An aspartate in a loop of the target gathers hydrogen bonds from a nanobody's CDR2, one of its variable loops, while CDR3 rests against a partly hydrophobic patch. The target is an aminoglycoside phosphotransferase domain-containing protein from Dothideomycetes. All structures and outcomes here come from computational prediction, with no assay behind them.

Target sequence: MTCIPGKTWHEGARGRFEQTRVTTVRSLARILSKGYIGDSSEPVVDGNLRPHLELLLSSEDDQIRRFHDVGRDLFSKLDRLKILPLFVSHFDLNDVNIMVDDNCEVSGIVDWELSTPLPFGMGFCRIHTLAGEFSEKKFHMPPQFEDAEKGFWQEIWDGIPRNVRELFQANPEVVQTAVTLGTLLNAFQLDEGKVGPYNPVVVEALPKLLSYRIPLIRRSDPPYSE

Starting nanobody: QVQLQESGGGLVQPGGSLRLSCAASGSTSSIFIMGWYRQAPGKQREQVATITSGGNTKYADSVKGRFTISRDNAKNTVYLQMNSLKPEDTAVYYCNALYYTGAFKAKMSWGQGTQVTVSS

Predicted structure:
Amino acid sequence: MTCIPGKTWHEGARGRFEQTRVTTVRSLARILSKGYIGDSSEPVVDGNLRPHLELLLSSEDDQIRRFHDVGRDLFSKLDRLKILPLFVSHFDLNDVNIMVDDNCEVSGIVDWELSTPLPFGMGFCRIHTLAGEFSEKKFHMPPQFEDAEKGFWQEIWDGIPRNVRELFQANPEVVQTAVTLGTLLNAFQLDEGKVGPYNPVVVEALPKLLSYRIPLIRRSDPPYSE
Amino acid sequence: QVQLQESGGGLVQPGGSLRLSCAASGSTSSIFIMGWYRQAPGKQREQVATITSGGNTKYADSVKGRFTISRDNAKNTVYLQMNSLKPEDTAVYYCNALYYTGAFKAKMSWGQGTQVTVSS
Repeated sequence: MTCIPGKTWHEGARGRFEQTRVTTVRSLARILSKGYIGDSSEPVVDGNLRPHLELLLSSEDDQIRRFHDVGRDLFSKLDRLKILPLFVSHFDLNDVNIMVDDNCEVSGIVDWELSTPLPFGMGFCRIHTLAGEFSEKKFHMPPQFEDAEKGFWQEIWDGIPRNVRELFQANPEVVQTAVTLGTLLNAFQLDEGKVGPYNPVVVEALPKLLSYRIPLIRRSDPPYSE
Repeated sequence: QVQLQESGGGLVQPGGSLRLSCAASGSTSSIFIMGWYRQAPGKQREQVATITSGGNTKYADSVKGRFTISRDNAKNTVYLQMNSLKPEDTAVYYCNALYYTGAFKAKMSWGQGTQVTVSS
């Protein structure tokens, strides 16, 4: 399988996007897994994440208010995130910000230098929309979704430092909280100290995106038939 | 907002030493990286050294073993100890800080720069 090199993933995989999904998402995970910073998350939680979530919880915007219950639950768990190490986290991972080579592997990420250190897990909040897709203003889980998601988390697991892996294995619910918080805050990013413009297609899908559970959590849940 | 003030530049002979200081003010609790960059005449600005709020450091290959970046968190000040200076270290040295403005948002502030000249 080949891609057009020097293009965004969207352009380089045109006509064969589904066939490239697993390869490109695994390649992205290998890059993200190396983002370990090793600093304490405490200053980030108290100085960055808490104020951001407080702005959402005080918002009178009807679309944001729909998520106040989730937001309050996440707020009650913020201090637990302080055990997680910081990782380099991009603000907008998508198929037009991810560059590919001729092997459909990631060759670059647009605006990577604007990435911020966030608790482990928060920077992976786009996995559900990278393994999935938006079409006709709705979120869909294509046939390759499960393989791409599985491949993503396998590459993260293999690529992170041993101490991070041990912490992850011991505290999967804390990492799940980080992913869910990342999903919420990424959908309602700030602009000049207040909630900026947001994508209504993403917000419409947000209840489904916030229901996402990482593989370690799903293995600990009771089986459920559909 | 974060404001940065550099000091400590000057003229020094080859093999000499200088210590640059950069004091941060304003929203200093939101800073997650501070660093030093330099720009020689006719060249692009290049990273010299960075330090995270937790003390993790990175250096350009050209200065490893000669320069040391350090941080005094209580004073919100970053230092660059420059030893064994060479004429090719001659440049304007800029302090910068990368700070949060939201969970996924950062801004960068720059100091005004301080001249370092290494000549015999």

Numbering runs sequentially along each chain and follows no antibody scheme. Each mutant is compared with the template, meaning the best design so far.

## Mutant 1: Y100D

Is binding to the target diminished by Y100D, in CDR3?

Result: Yes, predicted binding is greatly diminished. The binder's Y100 lies against target N48, whereas the aspartate mutant cannot be placed reliably on the target. A short, charged side chain may be a poor replacement for that packing surface. The template is unchanged.

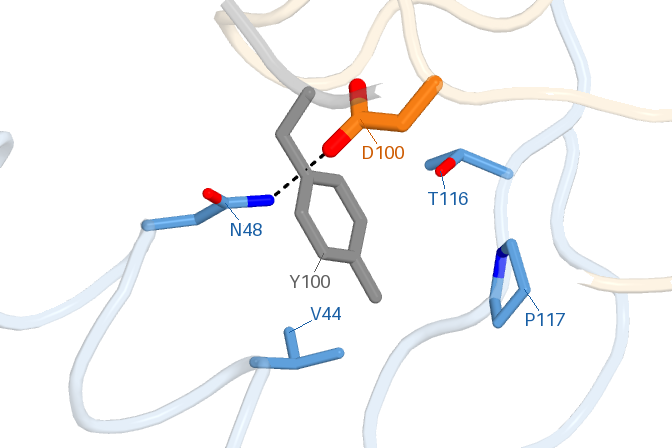
Y100D, with the old side chain in gray, the new one in orange, and target V44, N48, T116 and P117 in blue. Each close-up shows one of several predicted models, with close polar atoms joined by dashes; the text goes by what most predictions agree on, which may be fewer bonds.

## Mutant 2: S53I

Is S53I, in CDR2, harmful or helpful?

Result: Neither, by prediction. Serine grazes target D39, and isoleucine only brushes target P43. Elsewhere, binder F104 gains contact with target Q189 and binder K107 forms a salt bridge with target E192, without evident benefit. The mutation is set aside.

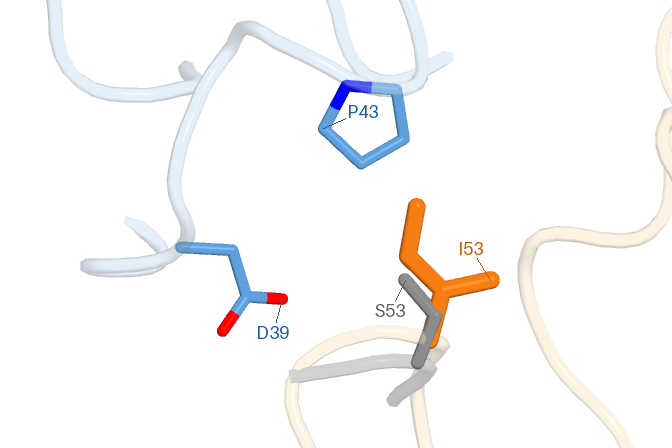
S53I beside target D39 and P43.

## Mutant 3: F104Q

Does F104Q, in CDR3, render the binder less effective?

Result: Yes, far less effective in the model. The phenylalanine nestles among target F91, L118, M122, C125, G182, L185 and N186, and with glutamine no dependable complex emerges. This largely nonpolar pocket probably suits an aromatic ring much better than a polar amide. F104 stays.

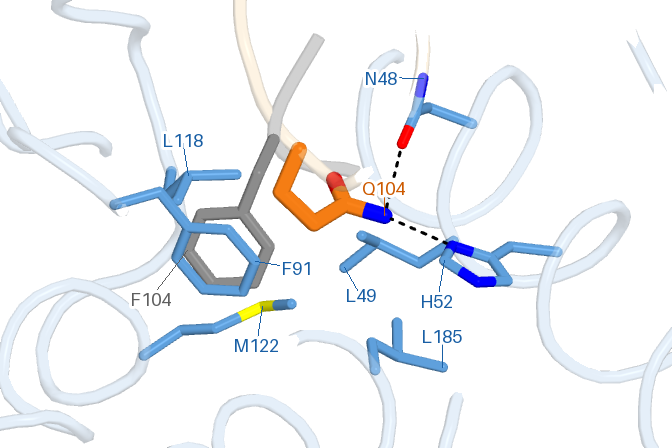
F104Q among target N48, L49, H52, F91, L118, M122 and L185.

## Mutant 4: G102A

Is binding diminished in the CDR3 mutant G102A?

Result: Yes, computed binding falls sharply. Binder G102 makes a backbone hydrogen bond to target N48, while the alanine mutant's placement is uncertain. The added methyl may crowd the interface or disfavor a backbone shape that glycine allows. Glycine is retained.

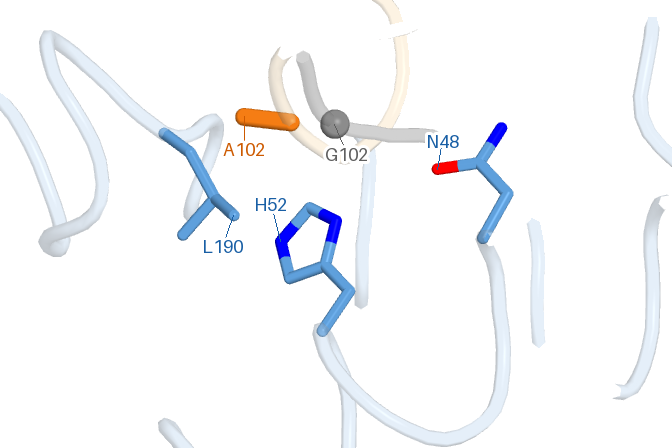
G102A overlaid on the template's pose, with target N48, H52 and L190.

## Mutant 5: Y100G

Is Y100G harmful or helpful?

Result: Harmful, the model suggests. Glycine removes the ring that rests on target N48, and the binder no longer docks convincingly. Lost packing and a floppier CDR3 are both plausible causes. The template keeps Y100.

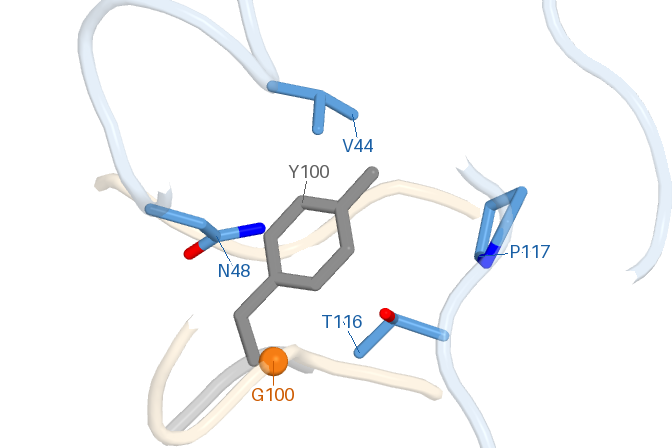
Y100G near target V44, N48, T116 and P117.

## Mutant 6: Y100H

Does Y100H make the binder less effective?

Result: No, it is expected to be about equally effective. Histidine leans on target N48 as tyrosine does, so its smaller polar ring seems an adequate substitute. It offers no gain and is not adopted.

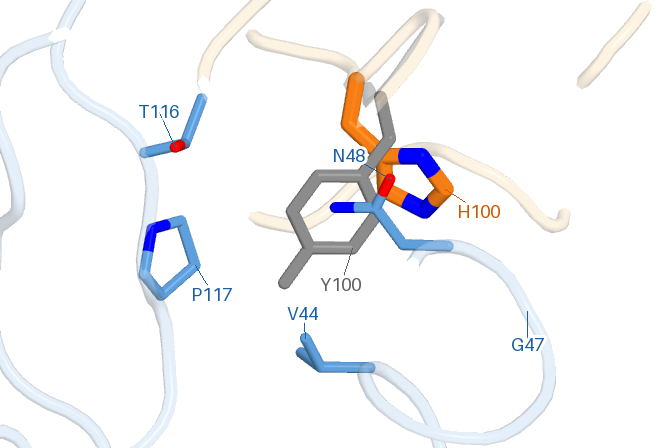
Y100H with target V44, G47, N48, T116 and P117.

## Mutant 7: Y100F

Is binding diminished in the Y100F mutant?

Result: Yes, modelled binding is much diminished. Only a hydroxyl is removed, yet the packing against target N48 gives way to an uncertain arrangement. Histidine also lacks that hydroxyl and is tolerated, and the contacts do not explain the difference. Tyrosine remains.

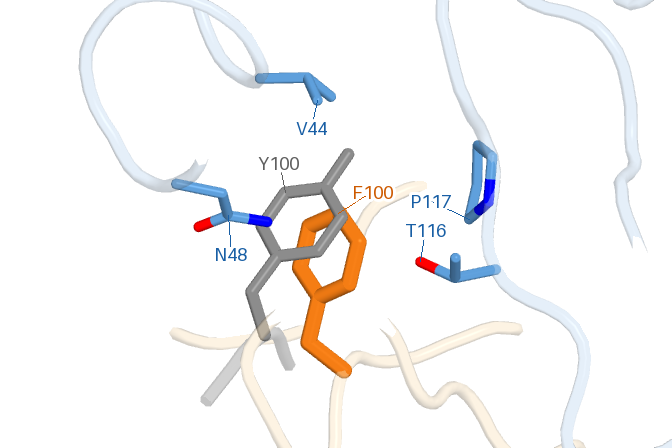
Y100F beside target V44, N48, T116 and P117.

## Mutant 8: G55R

Is G55R, in CDR2, harmful or helpful?

Result: Neither, as computed. Glycine sits at the fringe of target D39, and arginine finds no lasting partner, perhaps because it faces solvent. Binder F104 picks up target Q189, but the template stays as it is.

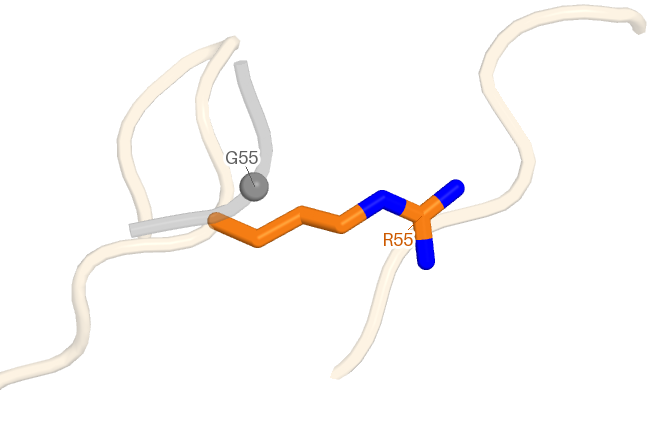
G55R, with no target residue near enough to draw.

## Mutant 9: G54D

Does G54D, in CDR2, render the binder less effective?

Result: Yes, it is predicted to be less effective. The backbone of binder G54 hydrogen-bonds to target D39, and the mutant has no trustworthy bound position. Repulsion between the aspartates is a likely cause, though losing glycine's flexibility could also matter. G54 is kept.

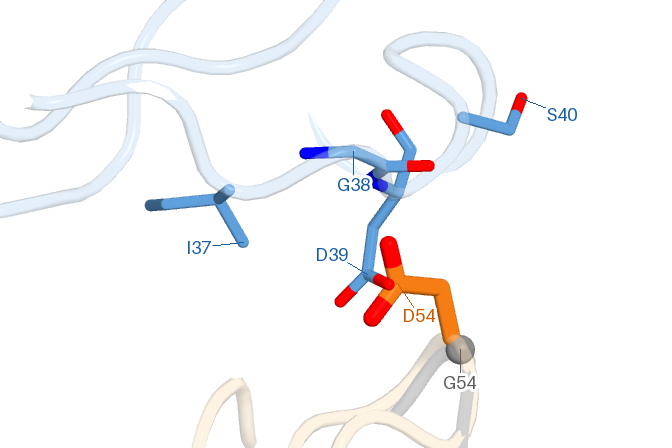
G54D overlaid on the template's pose, with target I37, G38, D39 and S40.

## Mutant 10: S30L

Is binding diminished by S30L, in CDR1?

Result: No, predicted binding is enhanced. Neither serine nor leucine touches the target consistently, and binder A103 loses its packing against target H52, so the contacts leave the gain unexplained. The S30L mutant becomes the template.

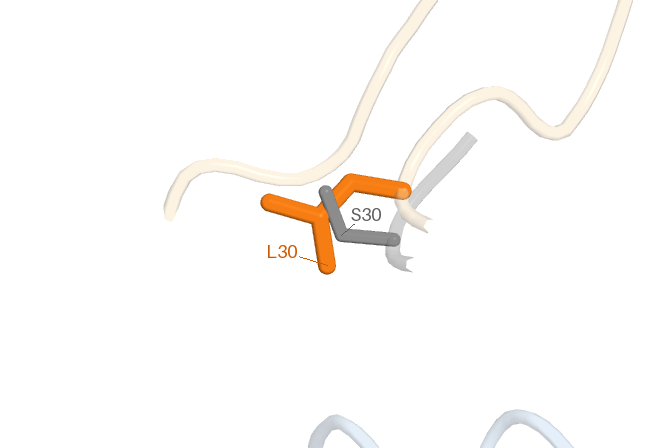
S30L, with no target residue close enough to show.

## Mutant 11: Y100L

Is Y100L harmful or helpful in the S30L template?

Result: Neither, according to the model. In this template, binder Y100 lies against target V44, N48, T116 and P117 and hydrogen-bonds to the P117 backbone. Leucine preserves the packing but cannot make that bond.

Binder L30 now reaches target G47 and binder S53 hydrogen-bonds to target D39, while binder A103 loses backbone hydrogen bonds to target N48 and T116. These shifts may cancel out. The template is unchanged.

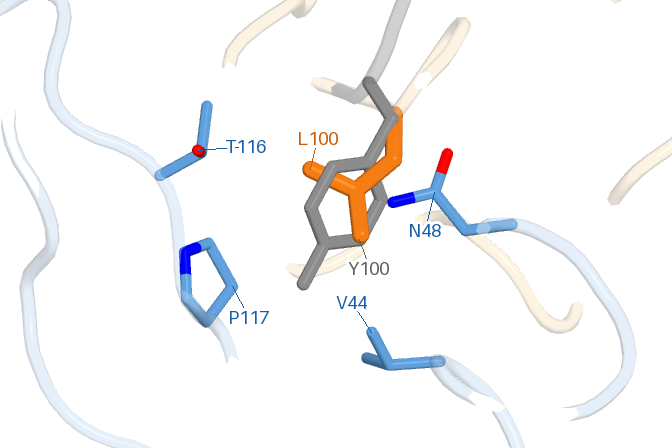
Y100L with target V44, N48, T116 and P117.

## Mutant 12: G55N

Does G55N make the binder less effective?

Result: No, it is about equally effective by prediction. Glycine's faint touch on target D39 disappears, and asparagine, like arginine, makes no stable contact. Side chains here seem to contribute little. G55 stays.

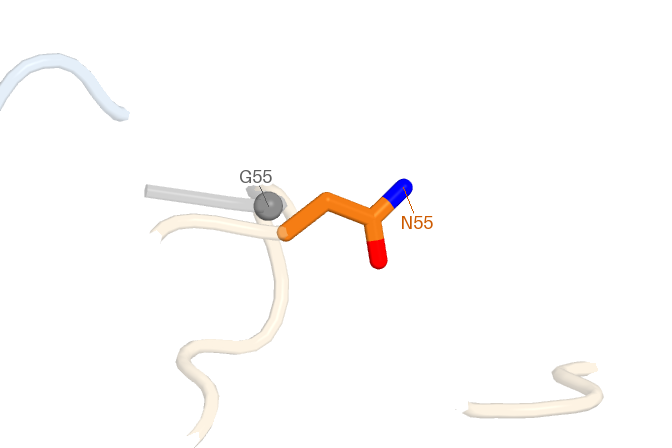
G55N, with no target residue within drawing range.

## Mutant 13: S53I

Is binding diminished when S53I is added to the S30L template?

Result: No, computed binding is enhanced. Where serine skims target D39, isoleucine settles against target P43, whose nonpolar ring suits a branched hydrocarbon. In CDR1, L30 gains target V44 and G47, and F32 trades target T116 for D39. Binder G54 loses its backbone hydrogen bond to target D39.

Since S53I is neutral in the starting design, its benefit appears to depend on L30, perhaps because both engage the same helical stretch. S30L+S53I becomes the template.

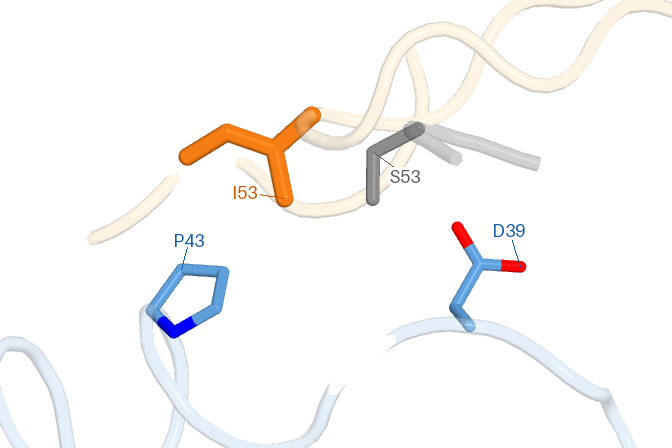
S53I near target D39 and P43.

## Mutant 14: Y100N

Is Y100N harmful or helpful in the S30L+S53I template?

Result: Very harmful, the prediction indicates. Asparagine still touches target N48 and T116 and makes a backbone hydrogen bond to N48. However, it gives up tyrosine's packing with target V44 and P117, along with the hydrogen bond to P117.

Binder L30 also loses target G47, and binder F32 loses target D39 and L86. The small amide may leave both CDR3 and CDR1 less well seated. The mutation is dropped.

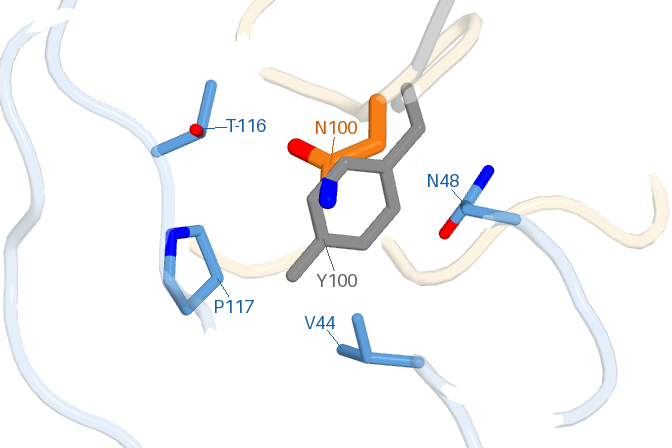
Y100N beside target V44, N48, T116 and P117.

## Mutant 15: Y100L

Does Y100L render the S30L+S53I template less effective?

Result: No, it is predicted to be more effective. Leucine stays against target N48 and P117 but loses V44, T116 and the hydrogen bond to P117. Binder F104 gains target Q189, while binder L30 loses target G47. Binder A103 loses its backbone hydrogen bond to target N48 and its packing with target H52.

These contacts do not readily explain the gain. Y100L is neutral with S30L alone, so I53 may seat the binder in a way that favors leucine. The mutation is carried forward.

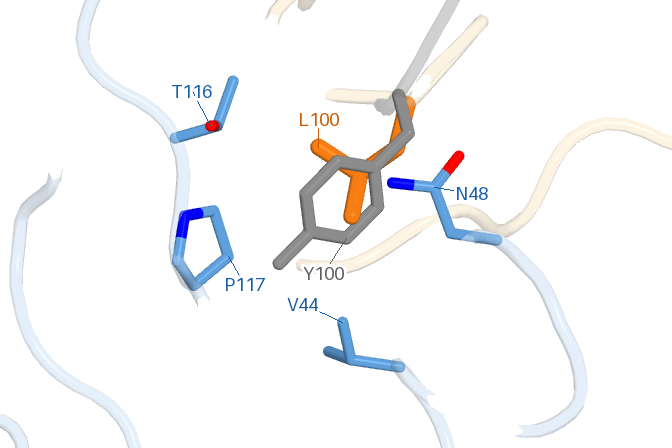
Y100L near target V44, N48, T116 and P117.

## What this target wants

The best design overall is S30L+S53I+Y100L. It is predicted to bind far better than the starting nanobody, and its interface is modelled with confidence.

Final sequence: QVQLQESGGGLVQPGGSLRLSCAASGSTSLIFIMGWYRQAPGKQREQVATITIGGNTKYADSVKGRFTISRDNAKNTVYLQMNSLKPEDTAVYYCNALYLTGAFKAKMSWGQGTQVTVSS

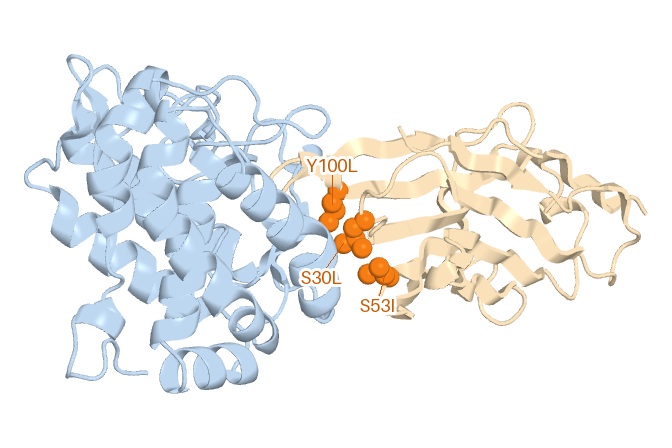
The whole final complex, with the target in pale blue, the binder in pale orange and the side chains of S30L+S53I+Y100L as orange spheres.

In CDR3, the predictions favor a large hydrophobic ring at binder position 104, set among target F91, L118 and L185, and glycine at 102 beside target N48. Position 100 is selective and depends on context. Leucine does best once L30 and I53 are present, tyrosine serves, and histidine matches it in the starting design. Phenylalanine fares badly there, so neither bulk nor hydrophobicity alone is a safe guide.

In CDR1 and CDR2, the predictions favor aliphatic side chains together at 30 and 53, against target V44 and P43 respectively. The final model also has polar T52 and N56 of the binder hydrogen-bonding to target D39, and binder F32 lying against target D39, V44, L86 and P117. Binder A103 makes backbone hydrogen bonds to target H52 and T116, and binder K107 pairs with target E192. No mutant tests T52, N56, F32, A103 or K107.

The predictions disfavor glutamine at binder position 104, even a methyl at 102, aspartate at 54 next to target D39, and aspartate, asparagine, glycine or phenylalanine at 100. They also favor revisiting a neutral mutation once the template has changed.